Scientist: The target is KhpA, a bacterial RNA-binding protein, and the binder is a nanobody aimed at a site spanning helices, strands and nearby loops. Both chains are numbered sequentially, without an antibody numbering scheme.

The target sequence is MVTMEEELIAYIARALVDRPGEVTVTKSPGEGLEILQLRVASEDVGKVIGKHGRIARALRTLLSASAHASQTRYALEIID

The starting nanobody is EVQLVESGGGLVQAGGSLRLSCVASGISLRYSLNAWYRQPPGNERDWVATILGSATVYADSVKGRFTVSRDNAKNTLYLQMNSLEPEDTATYYCWDDRGDIWGQGTLVTVSS

Predicted complex (target, then binder):
Amino acid sequence: MVTMEEELIAYIARALVDRPGEVTVTKSPGEGLEILQLRVASEDVGKVIGKHGRIARALRTLLSASAHASQTRYALEIID
Amino acid sequence: EVQLVESGGGLVQAGGSLRLSCVASGISLRYSLNAWYRQPPGNERDWVATILGSATVYADSVKGRFTVSRDNAKNTLYLQMNSLEPEDTATYYCWDDRGDIWGQGTLVTVSS
Repeated sequence: MVTMEEELIAYIARALVDRPGEVTVTKSPGEGLEILQLRVASEDVGKVIGKHGRIARALRTLLSASAHASQTRYALEIID
Repeated sequence: EVQLVESGGGLVQAGGSLRLSCVASGISLRYSLNAWYRQPPGNERDWVATILGSATVYADSVKGRFTVSRDNAKNTLYLQMNSLEPEDTATYYCWDDRGDIWGQGTLVTVSS
């Protein structure tokens, strides 16, 4: 079952990368939070982090806003 | 109280290497978005590198020479600087996304 947060991250990542078919988002438990693991092709890592980390920061902000509504705290990890 | 404390700066000759450390207290760097910045004398603070999880990105001027890493057990962010050039002379700051938290900086001077 895919949560709204997983779908949101995957949708945005696919719009940013050169290889959208290699984008996956999985969820795993962490310490007092859920971990969203965003996997992209290695050459696309820079596109989901963005210059100066601006994209990654924006994704974390969106997750924080969504977590308020869902009462679930999320962390984002990017894996290549 | 959240604090970031940089160390490891100093004087080094061109071509040399230094490793900077940034120890966090009051906040866990696990799951954090972290970065290194630098401020050359008389100039504005420039972005150097960003890390999230295992993923890293670098400014073009340092690619291939600098490596950012994090040791979650020690709650410490590192910047390995190799092949240093005089234009790398700056005060280096670590940064944490949560609350826009900055360290006090550590001075790196690269002599020709």

Colleague: Every structure and binding outcome here is a computed prediction, with no assay behind it. Each round mutates the template, meaning the best design so far.

Scientist: The first round makes two mutations in the binder's CDR2, Thr50 to Ser and Ser54 to Phe. What happens?

Colleague: Predicted binding is reduced. Thr50 rests against the target's Gly53, while Ser54 only grazes target Ile78, Ile79 and Asp80. The variant has no reliable placement, so its contacts are unknown, and either the lost methyl or the added ring could be responsible.

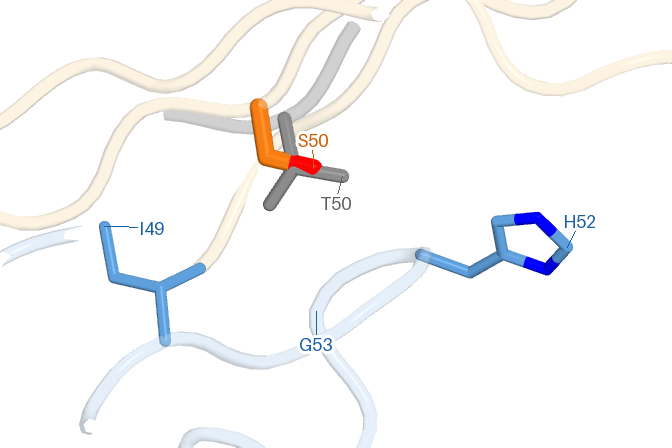
Thr50 to Ser near target Ile49, His52 and Gly53, with the old side chain gray, the new one orange and target residues blue. Dashes in these pictures mark polar contacts in a single prediction; a bond that most other predictions lack is treated as absent in the text.

Scientist: What about Tyr31 to Asp, in CDR1?

Colleague: That is expected to hurt badly. The tyrosine lies against the target's Leu33, Ile35 and Ala75, and its backbone hydrogen-bonds to target Arg60. With aspartate, the binding position becomes uncertain. A short, charged side chain is probably a poor cover for that hydrophobic patch.

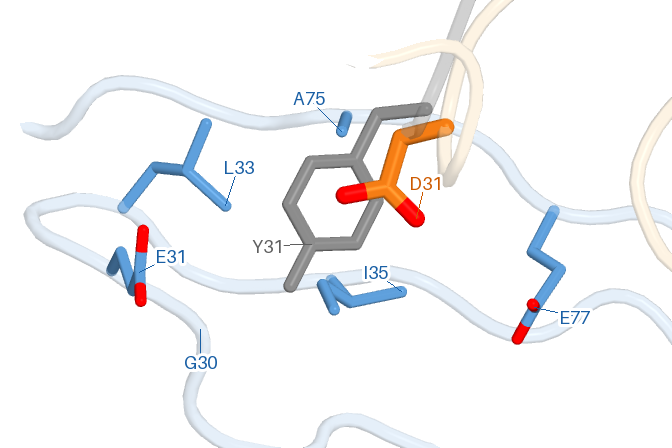
Tyr31 to Asp, with target Glu31, Leu33, Ile35 and Ala75.

Scientist: And Asp97 to Phe, in CDR3?

Colleague: Predicted binding is sharply reduced. Asp97 sits against the target's Arg57 and forms a salt bridge with its Arg60. No dependable complex emerges with phenylalanine, which likely suffers from adding bulk while removing a negative charge beside two arginines.

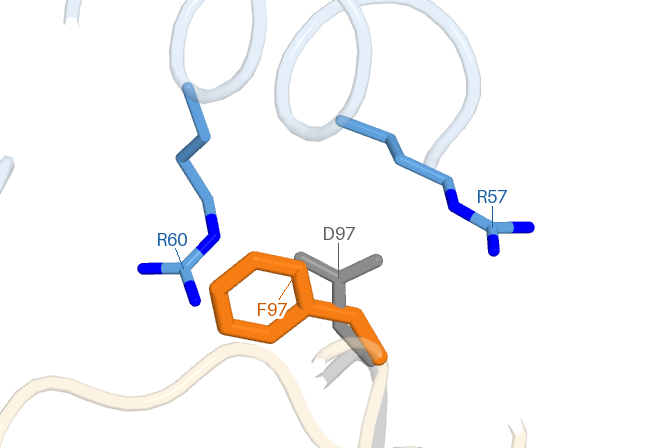
Asp97 to Phe beside target Arg57 and Arg60, with the variant laid onto the earlier design's pose.

Scientist: How does Leu33 to Phe, in CDR1, fare with Ser54 to Val?

Colleague: The pair is expected to hurt greatly. The binder's Leu33 nestles against Ala56, Arg57 and Arg60 on a target helix, whereas Ser54 makes little contact. The variant's placement is unclear. A ring may crowd the helix, but valine's effect cannot be separated out.

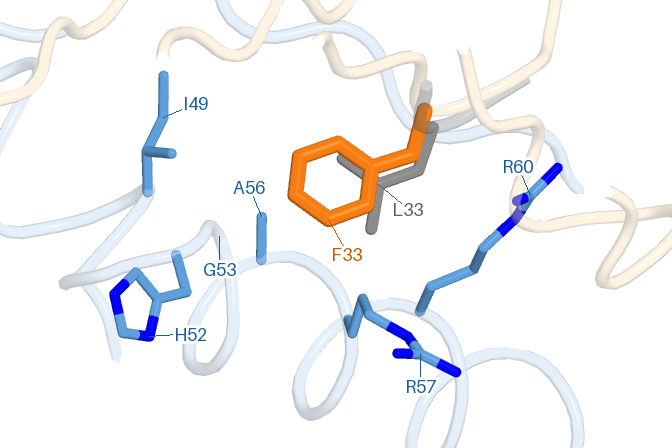
Leu33 to Phe, with target Gly53, Ala56, Arg57 and Arg60.

Scientist: Next come Arg30 to Lys in CDR1 and Leu52 to Ala in CDR2.

Colleague: Predicted binding is much reduced, and no convincing arrangement appears. Arg30 just brushes the target's Glu31, and lysine keeps its charge. Leu52 contacts target Leu76 and Ile78, so alanine may leave a hydrophobic gap, though this round doesn't isolate that.

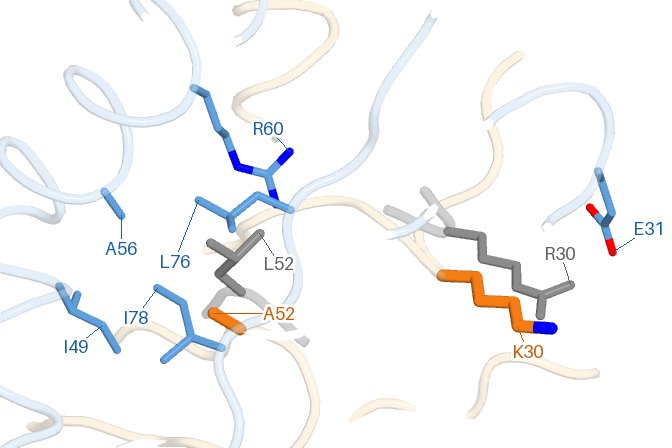
Leu52 to Ala and Arg30 to Lys, with target Glu31, Leu76 and Ile78.

Scientist: What of Leu52 to Val together with Asp97 to Ser?

Colleague: A large reduction in binding is predicted, with the docking left uncertain. Valine has less reach toward the target's Leu76 and Ile78, and serine cannot form a salt bridge with its Arg60. Either loss could matter.

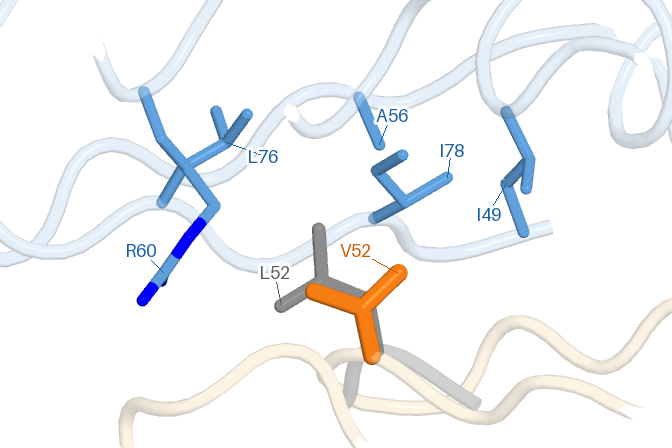
Leu52 to Val near target Leu76 and Ile78, with the variant laid onto the earlier design's pose.

Scientist: Suppose Arg30 and Leu33 both go to Phe.

Colleague: That is expected to hurt severely, again without a trustworthy complex. The binder gives up a positive charge near the target's Glu31 and replaces the leucine that fits against the helix. Both variants carrying Phe33 fare poorly, which is suggestive, but each has a second mutation.

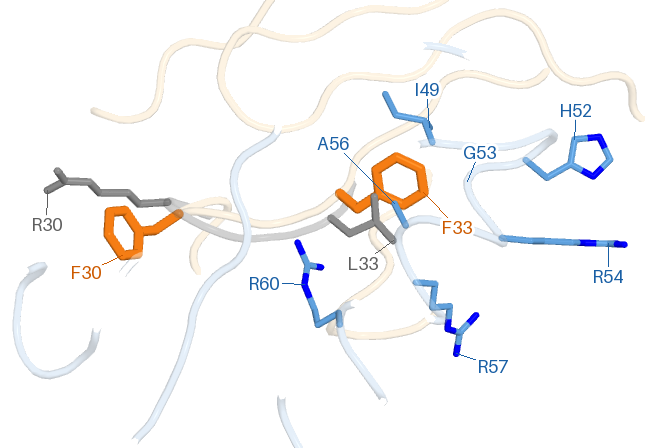
Leu33 to Phe and Arg30 to Phe, with target Ala56, Arg57 and Arg60.

Scientist: And Thr50 to Tyr with Ala55 to Asp, both in CDR2?

Colleague: Predicted binding is heavily reduced. Thr50 lies against the target's Gly53, and Ala55 against its Ile78. The new contacts cannot be read reliably. Tyrosine may be too large so near the target backbone, or aspartate too polar beside isoleucine.

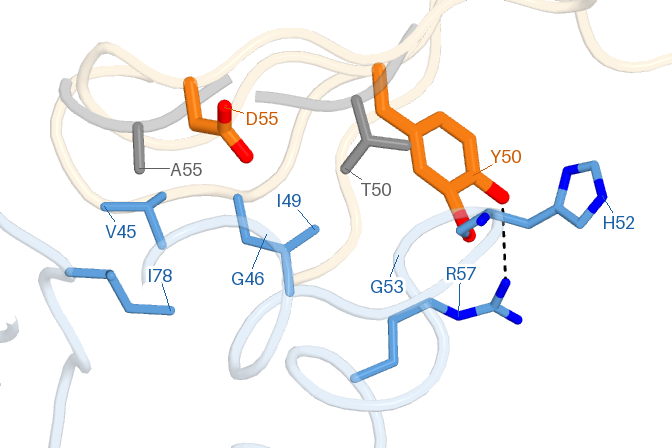
Thr50 to Tyr and Ala55 to Asp, with target Ile49, Gly53 and Ile78.

Scientist: What does Arg98 to Asn do in CDR3?

Colleague: It is expected to help. Arg98 holds a positive charge close to the target's Arg73, while asparagine is neutral and hydrogen-bonds to target Arg60. Trading a likely repulsion for a polar contact plausibly explains the gain. This design becomes the template.

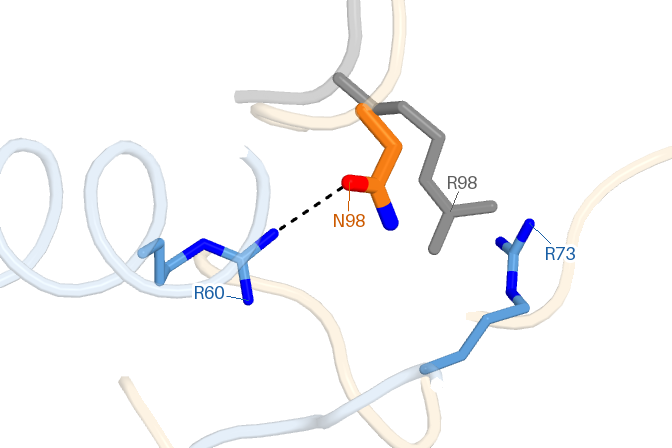
Arg98 to Asn, with target Arg60 and Arg73.

Scientist: From there, how about Leu33 to Ile?

Colleague: Predicted binding is greatly reduced. Isoleucine still meets the target's Ala56, Arg57 and Arg60. Elsewhere, the binder's framework Trp47 gains contact with target Lys51, and its Thr50 with target Ile49. These contacts don't explain the drop, though the position may be sensitive to side-chain shape.

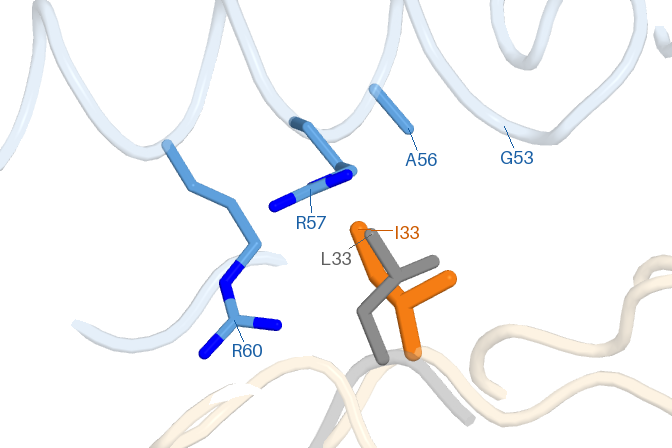
Leu33 to Ile, with target Gly53, Ala56, Arg57 and Arg60.

Scientist: And Thr50 to Asp?

Colleague: This one is expected to hurt. Where threonine rests on the target's Gly53, aspartate hydrogen-bonds to that residue's backbone and touches target Ile49. Meanwhile the binder's Leu33 loses contact with target Ala56. The new bond may not repay that loss and the cost of partly burying a charge.

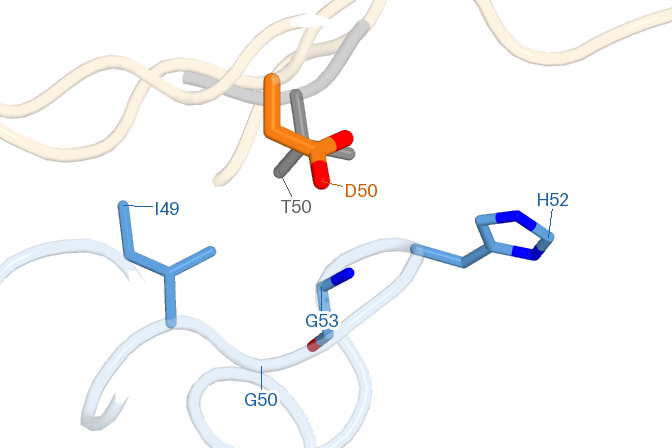
Thr50 to Asp, with target Ile49, Gly50, His52 and Gly53.

Scientist: What comes of Leu33 to Asp with Ala55 to Trp?

Colleague: Predicted binding is reduced by a wide margin, with no clear placement. Aspartate puts a charge where leucine packs against the helix, and tryptophan adds bulk where the template's Ala55 fits against target Ile49 and Ile78. Both are plausible causes.

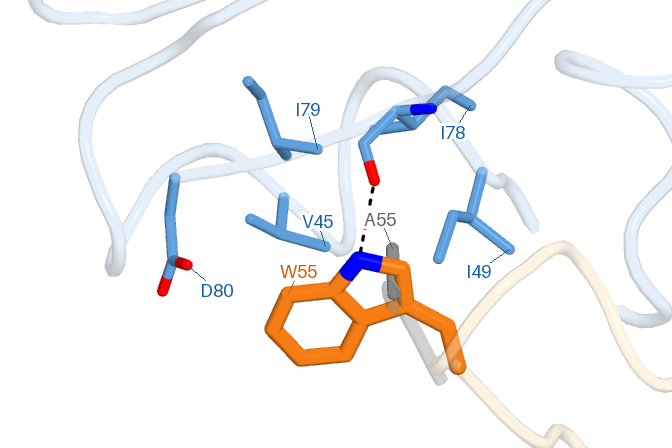
Ala55 to Trp, with target Val45, Ile49, Ile78 and Asp80.

Scientist: Now take Ser54 to Thr with Asn98 to Thr.

Colleague: Predicted binding is improved, and both mutations enter the template. Ser54 only skims the target, but Thr54 makes a backbone-to-backbone hydrogen bond with target Ile78 and another hydrogen bond to target Asp80. Thr98 keeps the bond to target Arg60. Threonine suits extended backbones and may help CDR2 pair with the target strand, although neither mutation earns the credit alone.

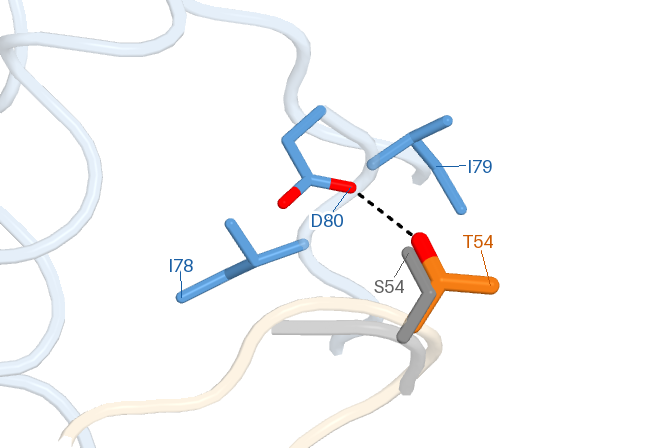
Ser54 to Thr, with target Ile78, Ile79 and Asp80.

Scientist: What about Leu52 to Ile?

Colleague: That is expected to help, and it is carried forward. Isoleucine keeps leucine's contacts with the target's Leu76 and Ile78 and adds its Ile49, Ala56 and Arg60. The binder's Ala55 also comes against target Asp80. Since the two side chains are isomers, shape is the likely reason: isoleucine seems to fill the space between helices and strand better.

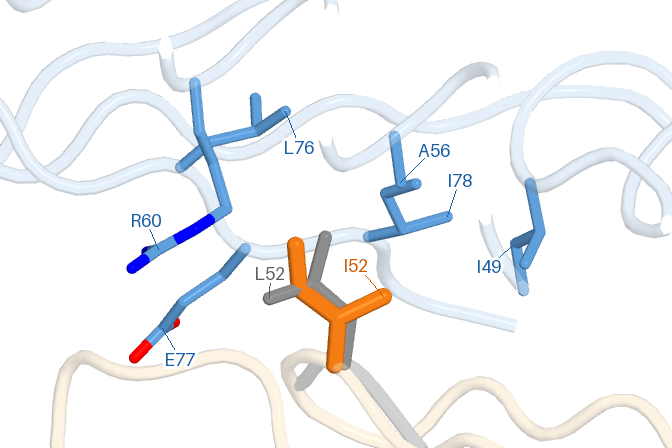
Leu52 to Ile, with target Ile49, Ala56, Arg60, Leu76 and Ile78.

Scientist: How does Ser32 to Gln fare, in CDR1?

Colleague: Predicted binding is reduced. Serine and glutamine both make only glancing contact with the target's Arg60, so the contacts offer no explanation.

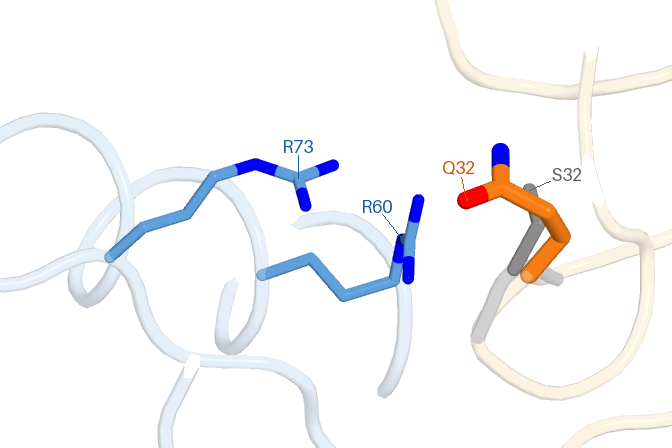
Ser32 to Gln, with target Arg60 and Arg73.

Scientist: And Ser32 to Asp?

Colleague: It is expected to hurt. Aspartate turns that glancing contact into a salt bridge with target Arg60, but the binder's Asp97 loses its bridge to target Arg57. One ion pair apparently comes at another's expense. Since neutral glutamine also does worse, the position may simply prefer a small side chain.

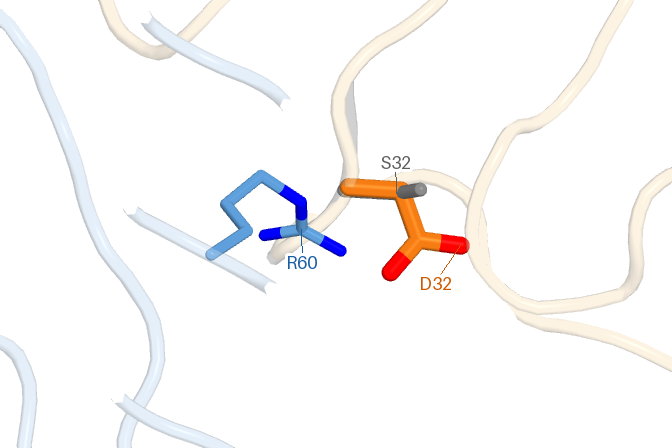
Ser32 to Asp, with target Arg60.

Scientist: Which design is best overall?

Colleague: The one carrying Leu52 to Ile, Ser54 to Thr and Arg98 to Thr. Its predicted binding is much improved over the start, and its interface is modelled with confidence.

Its sequence is EVQLVESGGGLVQAGGSLRLSCVASGISLRYSLNAWYRQPPGNERDWVATIIGTATVYADSVKGRFTVSRDNAKNTLYLQMNSLEPEDTATYYCWDDTGDIWGQGTLVTVSS

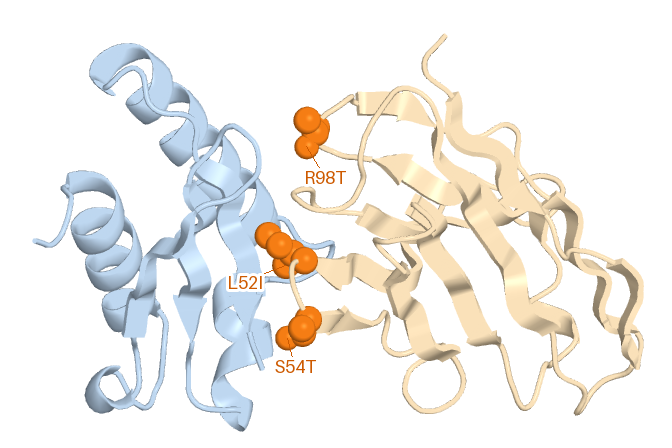
The whole final complex, with the target pale blue, the binder pale orange and side chains that differ from the start as orange spheres.

Scientist: So what does this target want from a binder?

Colleague: The predictions favor well-fitted hydrophobic side chains: Tyr31 over the target's Leu33, Ile35 and Ala75, Leu33 against its helix, and Ile52 between its helices and strand. Binder Thr54 and Ala55 hydrogen-bond to the backbone of target Ile78. Around the target's Arg57 and Arg60, the predictions favor acidic Asp97 and a neutral hydrogen-bonding residue at binder position 98.

In the binder, they favor keeping Ser32 and Thr50, and avoiding positive charge at 98, aspartate at 31 and even a subtle reshaping of Leu33. Shrinking position 52 or enlarging 55 also looks risky, though that evidence comes only from paired mutations.